# Mutating a minibinder against peptidyl-tRNA hydrolase

The binder covered a mostly helical patch on bacterial peptidyl-tRNA hydrolase. One target helix presented leucine and alanine side chains edged by acidic and polar residues, and a short neighbouring helix led into a loop bearing a lysine.

Target sequence: MHWEERVSQETSVQDRAYKQVIVMRHDLKMRRGKQIAQGAHASMAFLASRLKVSGRVSMNEFDEAAQAWLSGGFAKICCRVDSEDELLAIRDLATQQGLEVHLITDSGKTEFHGVATNTCLAIGPDESFKIDTITGKLKLL

Starting binder, 94 residues: EFERAKRTVDDVLARVGGFSKEEAQRALALMKALIPEWTRKHANYPEDMKRAGLPVSLEVHDDIGQLLISIYVAKIKAERAIRQHDAAALGLPQ

Modelled complex:
């Protein structure tokens, strides 16, 4: 049995309940390594932001959905958008619905001609059905 | 009501690039008015259907969600159009 198949099956059952969604700007044509780095930044942001403020992060700071996600399959879904306006619209809609949202702005020093550029965001971790109301029809990355 | 809202939002999206500042301000106000209404309709859709004795359609629920995304895109574009007009009036580059 392949590890990826087992993880995918277990993740499918658990992730129908909880997930984190990364929304990536496909129009920027970032190289694969840059996309991975930006997505990693987005995924870590909800933990990193809390750690920066308090110097520590404890499981009890999170609601039940985030705790279940952290303790379970840890599933992440990557979707794409084709414009900054779509990215920002999704950020604003998710924020309005009370979801955890972290927008990533790249400084532009290595790409984007020195211009600070919004590259991606993460929504959640949270119950899949809540995030699906926003990102369910987006194309996968 | 959905079709009317969608037509309104689609018209803004198609035309906002050529809006005057006043047109962009009216579009922004309209998008801001649509947001609480459609946010409530989207959030309440499954319960509203159950209360009315009607089946819940995932496709309709998703369509309302897509309309909301479009409203937010139109809002963002209208805001940018206003800022671009303000910058031009001050002689600032965009």
């Amino acid at each position: 049995m392949h590890w990826e198949e087992r993880v995918s099956q277990e993740t499918s059952v658990q992730d129908r309940a909880y997930k984190q969604v990364i929304v990536m700007r496909h129009d920027l044509k970032m190289r694969r390594g840059k996309q991975i780095a930006q997505g990693a930044h987005a995924s870590m942001a909800f933990l990193a932001s809390r750690l920066k403020v308090s110097g520590r992060v404890s499981m009890n700071e999170f609601d039940e959905a985030a705790q279940a996600w952290l303790s379970g399959g840890f599933a992440k879904i990557c979707c794409r958008v084709d414009s900054e306006d779509e990215l920002l619209a999704i950020r604003d809609l998710a924020t309005q619905q009370g979801l955890e949202v972290h927008l990533i702005t790249d400084s532009g020093k290595t790409e984007f001609h020195g211009v600070a550029t919004n590259t991606c965001l993460a929504i959640g971790p949270d119950e899949s059905f809540k995030i699906d109301t926003i990102t369910g029809k987006l194309k996968l990355l | 009501e959905f079709e009317r809202a969608k037509r309104t939002v689609d018209d803004v999206l198609a035309r906002v690039g050529g809006f005057s500042k006043e047109e962009a301000q009216r579009a922004l106000a309209l998008m801001k008015a649509l947001i609480p209404e459609w946010t409530r309709k989207h959030a309440n859709y499954p319960e509203d259907m159950k209360r009315a004795g009607l089946p819940v359609s995932l496709e309709v629920h998703d369509d309302i969600g897509q309309l909301l995304i479009s409203i937010y895109v139109a809002k963002i574009k209208a805001e940018r159009a206003i800022r671009q007009h303000d910058a031009a009036a001050l002689g600032l580059p965009q």

All structures and binding effects described here were inferred by computation, and none was observed experimentally.

At the start, the binder's third helix supplied most of the interface. Its L68, Y72, V73 and I76 lay along the target helix from D85 to L93, while its K77 and R80 formed salt bridges with target D85. Binder D62 and Q66 met target K137, and H42, on the binder's second helix, rested against target T133. Each variant was made from, and compared with, the best design so far, called the reference.

## 1. D62E

The modelled interface improved with D62E, and this variant became the reference. On the binder's third helix, aspartate had formed a salt bridge with target K137. Glutamate, one methylene longer, lost that bridge but lay against both G136 and K137 of the target. Elsewhere, binder H42 gained hydrogen bonds to target Q97 and T133, and binder H61 met T133, so the benefit may have come partly from a small resettling of the binder.

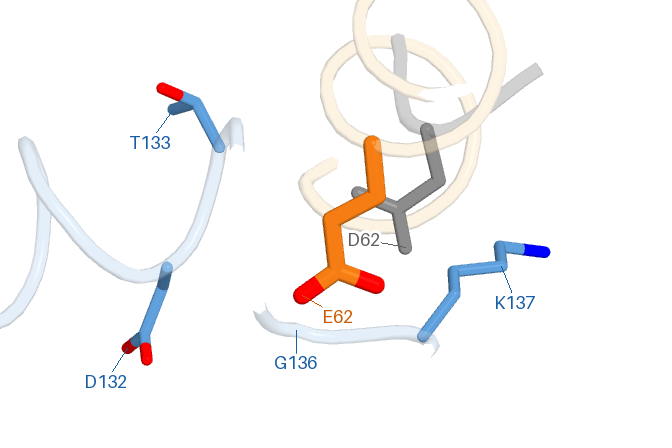
D62E near target D132, T133, G136 and K137, with the old side chain in gray, the new one in orange and target residues in blue. Each close-up shows one of several predicted models, with close polar atoms joined by dashes; some don't hold up in repeat predictions, and the text doesn't count them.

## 2. E59Y

E59Y left the modelled interface about the same, and the reference stayed. Glutamate at this third-helix position had only grazed target K137, whereas tyrosine packed against it. An aromatic ring can lie along a lysine's hydrocarbon stem, but here the contact brought no evident advantage.

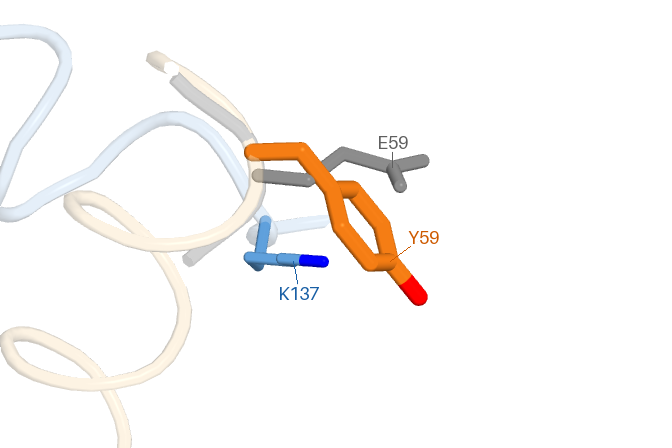
E59Y beside target K137.

## 3. H42T

With H42T, the modelled interface deteriorated, and the mutation was dropped. Histidine had hydrogen-bonded to target Q97 and T133. Threonine still touched T133 but made neither bond, probably because its hydroxyl sat too close to the binder backbone to reach those partners.

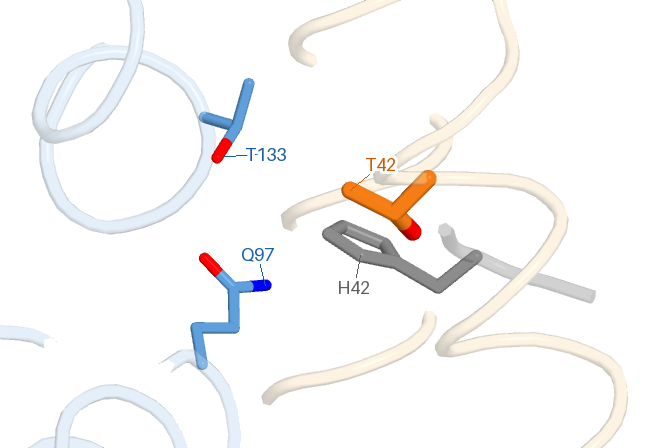
H42T with target Q97 and T133.

## 4. E62K

The charge reversal E62K made little difference to the modelled interface, so E62 was retained. Lysine lay against target G136 and K137 as glutamate had, and binder E59 gained a salt bridge with K137. Taken with D62E, this suggested that length mattered more than charge at position 62, although the new bridge could have offset a cost.

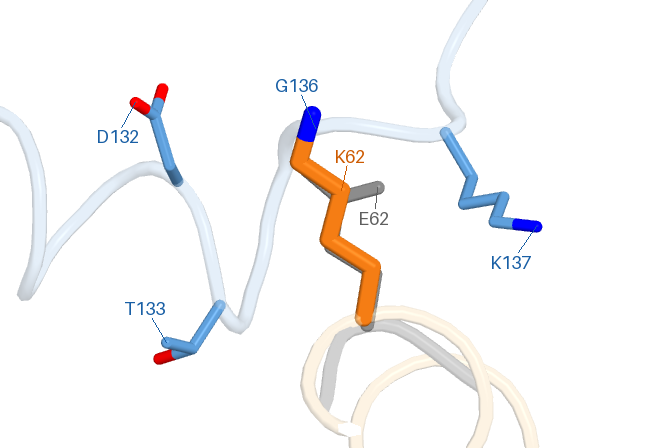
E62K among target D132, T133, G136 and K137.

## 5. I76Y

The modelled interface held level under I76Y, which was not carried forward. Tyrosine kept isoleucine's contacts with target D85, L88 and A89 and added a hydrogen bond to target D92. However, binder Y72 lost touch with target L93, binder E62 approached the like-charged target D132, and binder H42 switched its T133 hydrogen bond to the target backbone. Gains and losses may have cancelled.

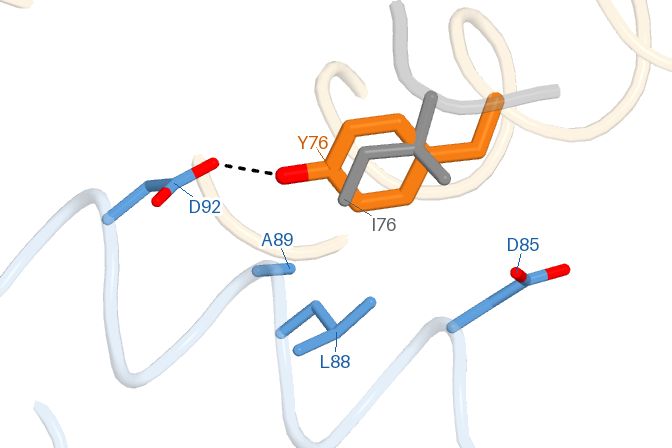
I76Y facing target D85, L88, A89 and D92.

## 6. L68I

L68I caused the modelled interface to deteriorate and was set aside. Both isomers contacted target L93, and binder I69 now reached it too, so the contacts did not explain the result. Isoleucine branches nearer the backbone, which may have fitted poorly on this part of the third helix.

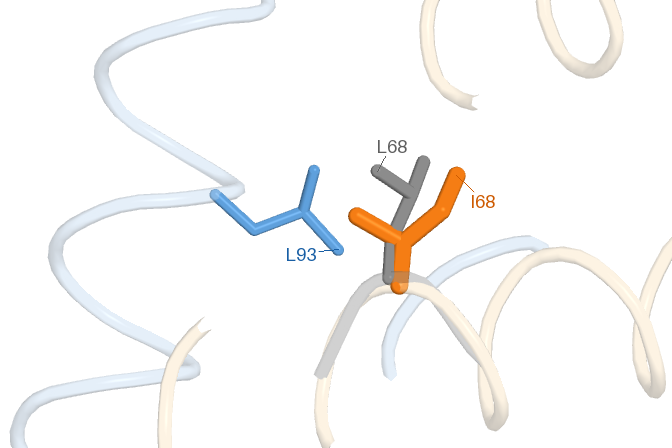
L68I next to target L93.

## 7. H42Y

The modelled interface deteriorated with H42Y, and histidine stayed. Tyrosine rested against target Q97 and T133 and kept a hydrogen bond to T133, but not to Q97. Binder E62 also left target G136, while binder I69 met target L93. Both replacements of H42 had lost the Q97 bond, suggesting that histidine's compact ring, with its two nitrogens, was well suited to linking the target's helices.

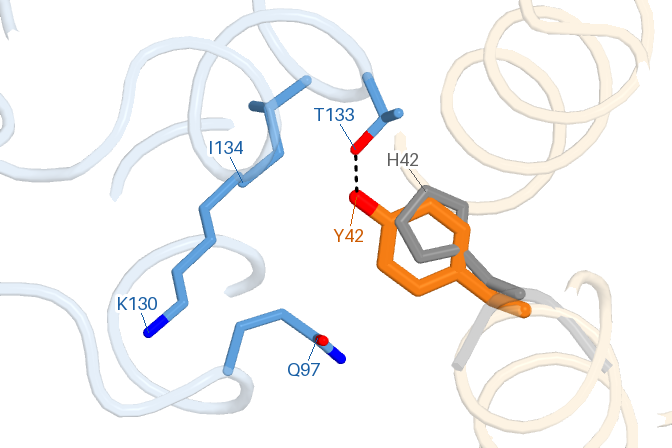
H42Y with target Q97, K130, T133 and I134.

## 8. E59Q

After E59Q, the modelled interface was essentially unchanged, and the reference stood. Glutamine, like glutamate, only brushed target K137. The negative charge at this peripheral position appeared to contribute little.

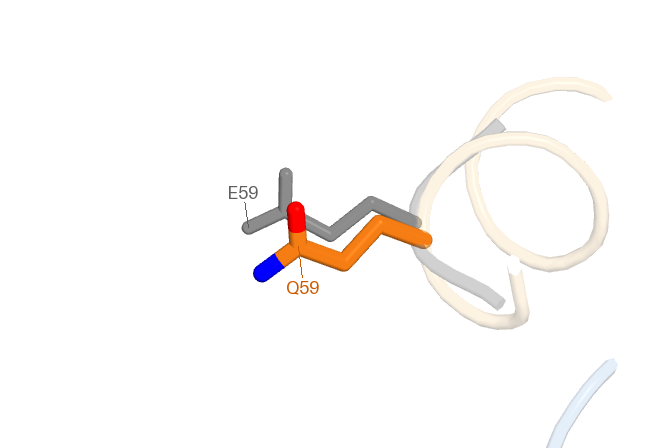
E59Q, with no target residue near enough to be drawn.

## 9. K77N

Under K77N, the modelled interface deteriorated, so lysine was kept. Its long, charged side chain had packed against target D85 and formed a salt bridge with it, whereas the short, neutral asparagine scarcely reached. A new salt bridge from binder E59 to target K137 and a hydrogen bond from binder H42 to the backbone of target T133 apparently did not compensate.

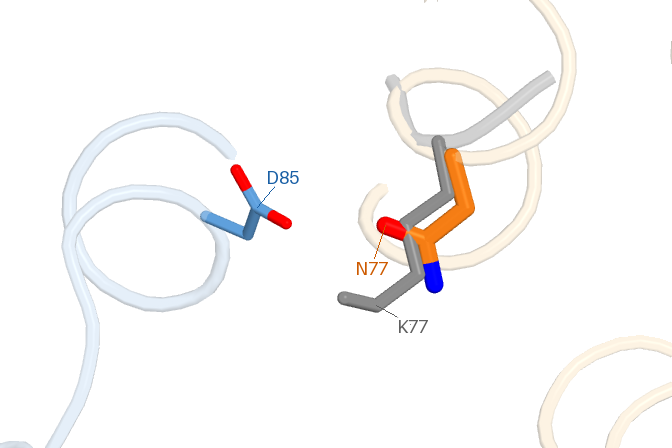
K77N opposite target D85.

## 10. V73L

V73L neither improved nor worsened the modelled interface appreciably, and valine remained. Valine had touched target D85, E86 and A89, while leucine touched only the acidic pair. The position seemed able to accept a somewhat larger aliphatic group, even without the A89 contact.

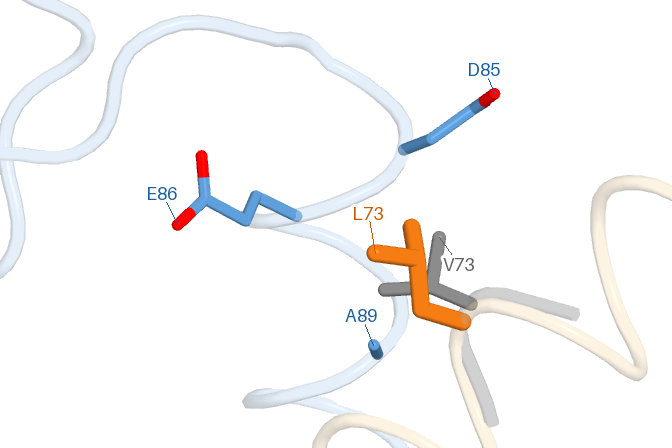
V73L against target D85, E86 and A89.

## 11. Y72W

The modelled interface deteriorated sharply with Y72W, which was discarded. Tyrosine had spanned target A89, D92 and L93. Tryptophan lost L93, although binder T39 gained a hydrogen bond to target Q96. The same L93 contact had disappeared in the I76Y variant without a net penalty, so its loss alone seemed an insufficient explanation. The larger ring may have sat badly against the target helix.

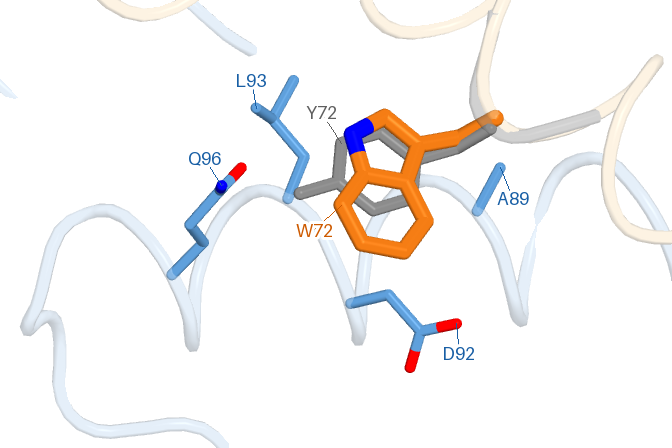
Y72W with target A89, D92, L93 and Q96.

## 12. Q66F

Q66F gave a modelled interface comparable to the reference and was not adopted. Phenylalanine lay against target K137, which glutamine had only skimmed in the reference. Binder H42 gained a hydrogen bond to the backbone of target T133, but binder E62 moved near target D132, where repulsion may have offset the added contacts.

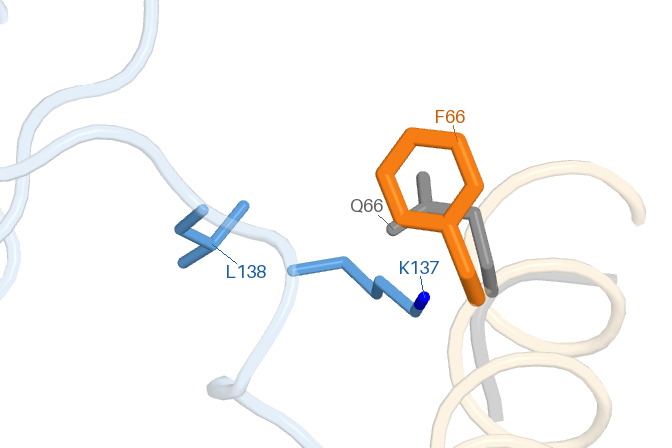
Q66F beside target K137 and L138.

## 13. E59P

With E59P, the modelled interface stayed much as it was, and the reference was kept. Proline made the same marginal contact with target K137 as glutamate. It usually disrupts helices but is often accepted near their start, which may explain its tolerance this early in the third helix.

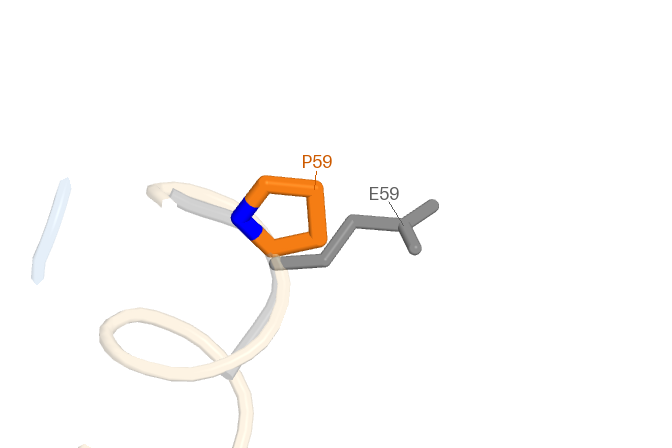
E59P, shown without target residues because none lay close enough.

## 14. H61W

H61W had no clear effect on the modelled interface and was not retained. Tryptophan preserved histidine's contact with target T133 and extended from the third helix to target F129. As at binder positions 59 and 66, extra aromatic contact at this end of the site did not raise predicted binding.

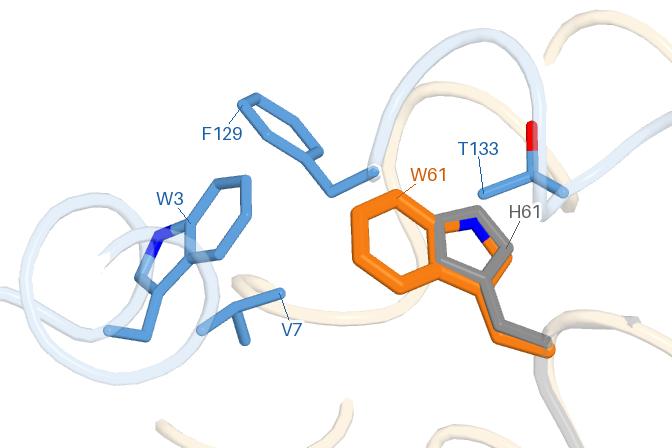
H61W with target W3, V7, F129 and T133, the old binder overlaid on the new pose.

## 15. V73W

V73W made the modelled interface deteriorate severely, and the reference stood. Of valine's target partners D85, E86 and A89, tryptophan kept only D85. Since leucine had given up A89 without harm, the likelier problem was a broad, rigid ring that could not settle between the helices.

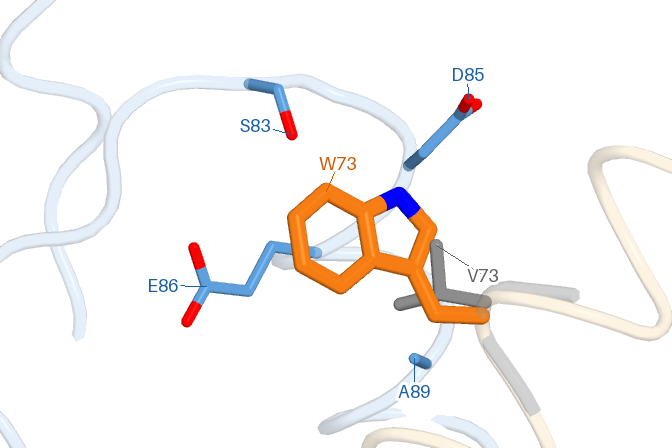
V73W near target S83, D85, E86 and A89.

## 16. L68A

With L68A, the modelled interface improved, and the variant became the reference, carrying D62E with it. Alanine still touched target L93. On the binder's second helix, T39 gained a backbone hydrogen bond with target Q97, and H42 packed against target Q97 and I134. Binder E62 lost its contact with target G136. Removing bulk, which L68I had merely rearranged, may have let the second helix settle closer to the target.

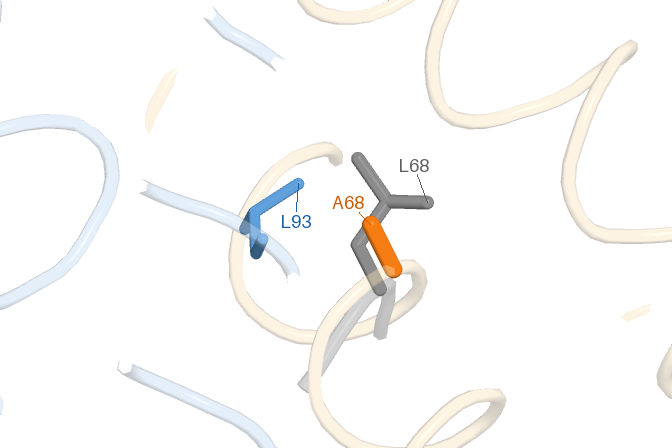
L68A next to target L93.

## 17. R80K

The modelled interface was about the same after R80K, so arginine stayed. Lysine preserved the salt bridge with target D85 and added another with target E84. Either positive side chain appeared adequate for this acidic patch.

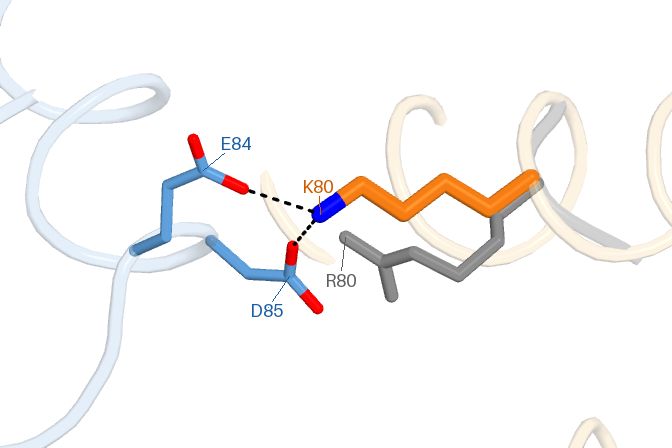
R80K facing target E84 and D85.

## 18. K77F

K77F brought a large deterioration of the modelled interface and was dropped. Phenylalanine touched target D85 but could not replace lysine's salt bridge. Together with K77N, this pointed to a need for positive charge. The nonpolar ring may also have shielded the carboxylate from water without offering it a partner.

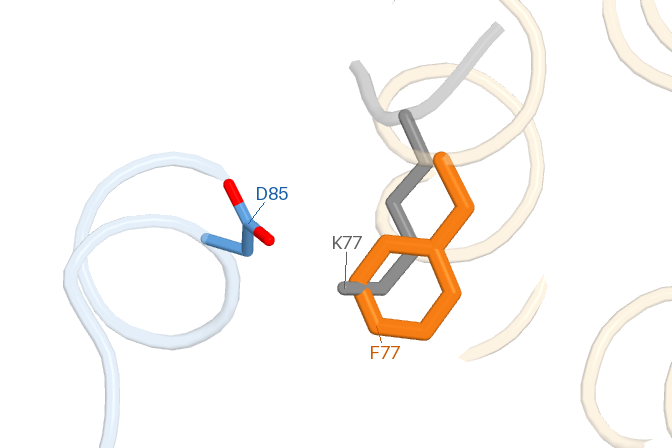
K77F opposite target D85.

## 19. V73R

V73R left the modelled interface roughly level and was not carried forward. In this reference valine contacted target D85 and A89, whereas arginine contacted target E86 and A89, without a salt bridge. Arginine is large but flexible, supporting the inference that tryptophan's difficulty here was rigid bulk.

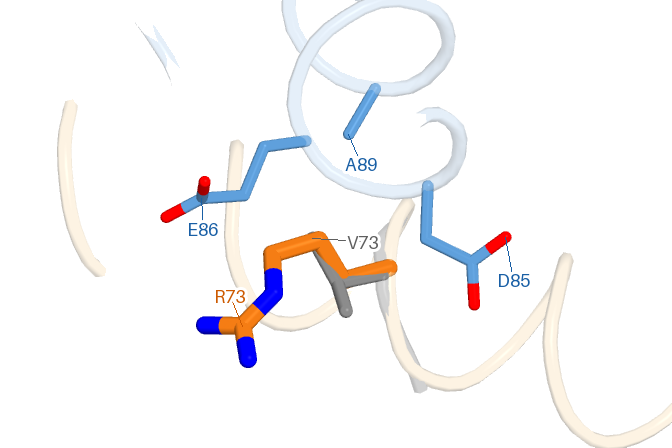
V73R against target D85, E86 and A89.

## The final design

The best design combined D62E and L68A. Its modelled interface was greatly improved over the start and was predicted with confidence.

Final binder: EFERAKRTVDDVLARVGGFSKEEAQRALALMKALIPEWTRKHANYPEDMKRAGLPVSLEVHEDIGQLAISIYVAKIKAERAIRQHDAAALGLPQ

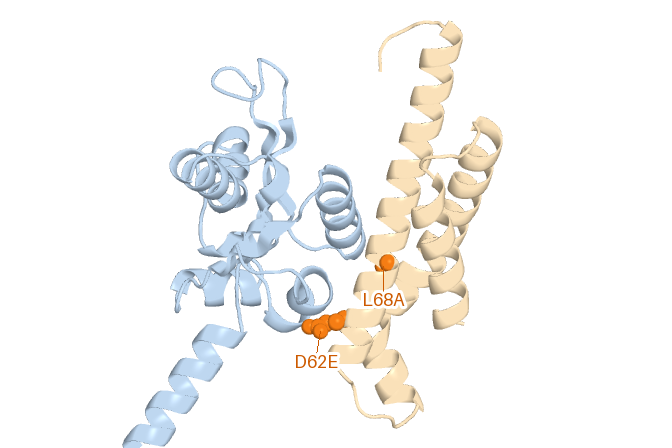
The whole final complex, with the target in pale blue, the binder in pale orange and the side chains changed by D62E and L68A as orange spheres.

The predictions favored a binder helix that laid I69, Y72, V73 and I76 along the target's L88, A89, I90 and L93 and their acidic neighbours. Fit appeared to matter more than size. Binder position 68 did best with alanine, 72 preferred tyrosine, and 73 accepted valine, leucine or arginine.

On either side, the predictions favored specific polar partners: histidine at binder position 42 to link target Q97 and T133, and lysine at 77, with arginine or lysine at 80, to meet target D85. Near target K137, binder position 62 preferred a side chain longer than aspartate, of either charge, while aromatic replacements at 59, 61 and 66 added no benefit. The computed results argued against isoleucine at 68, threonine or tyrosine at 42 and asparagine at 77, and most strongly against tryptophan at 72 or 73 and phenylalanine at 77.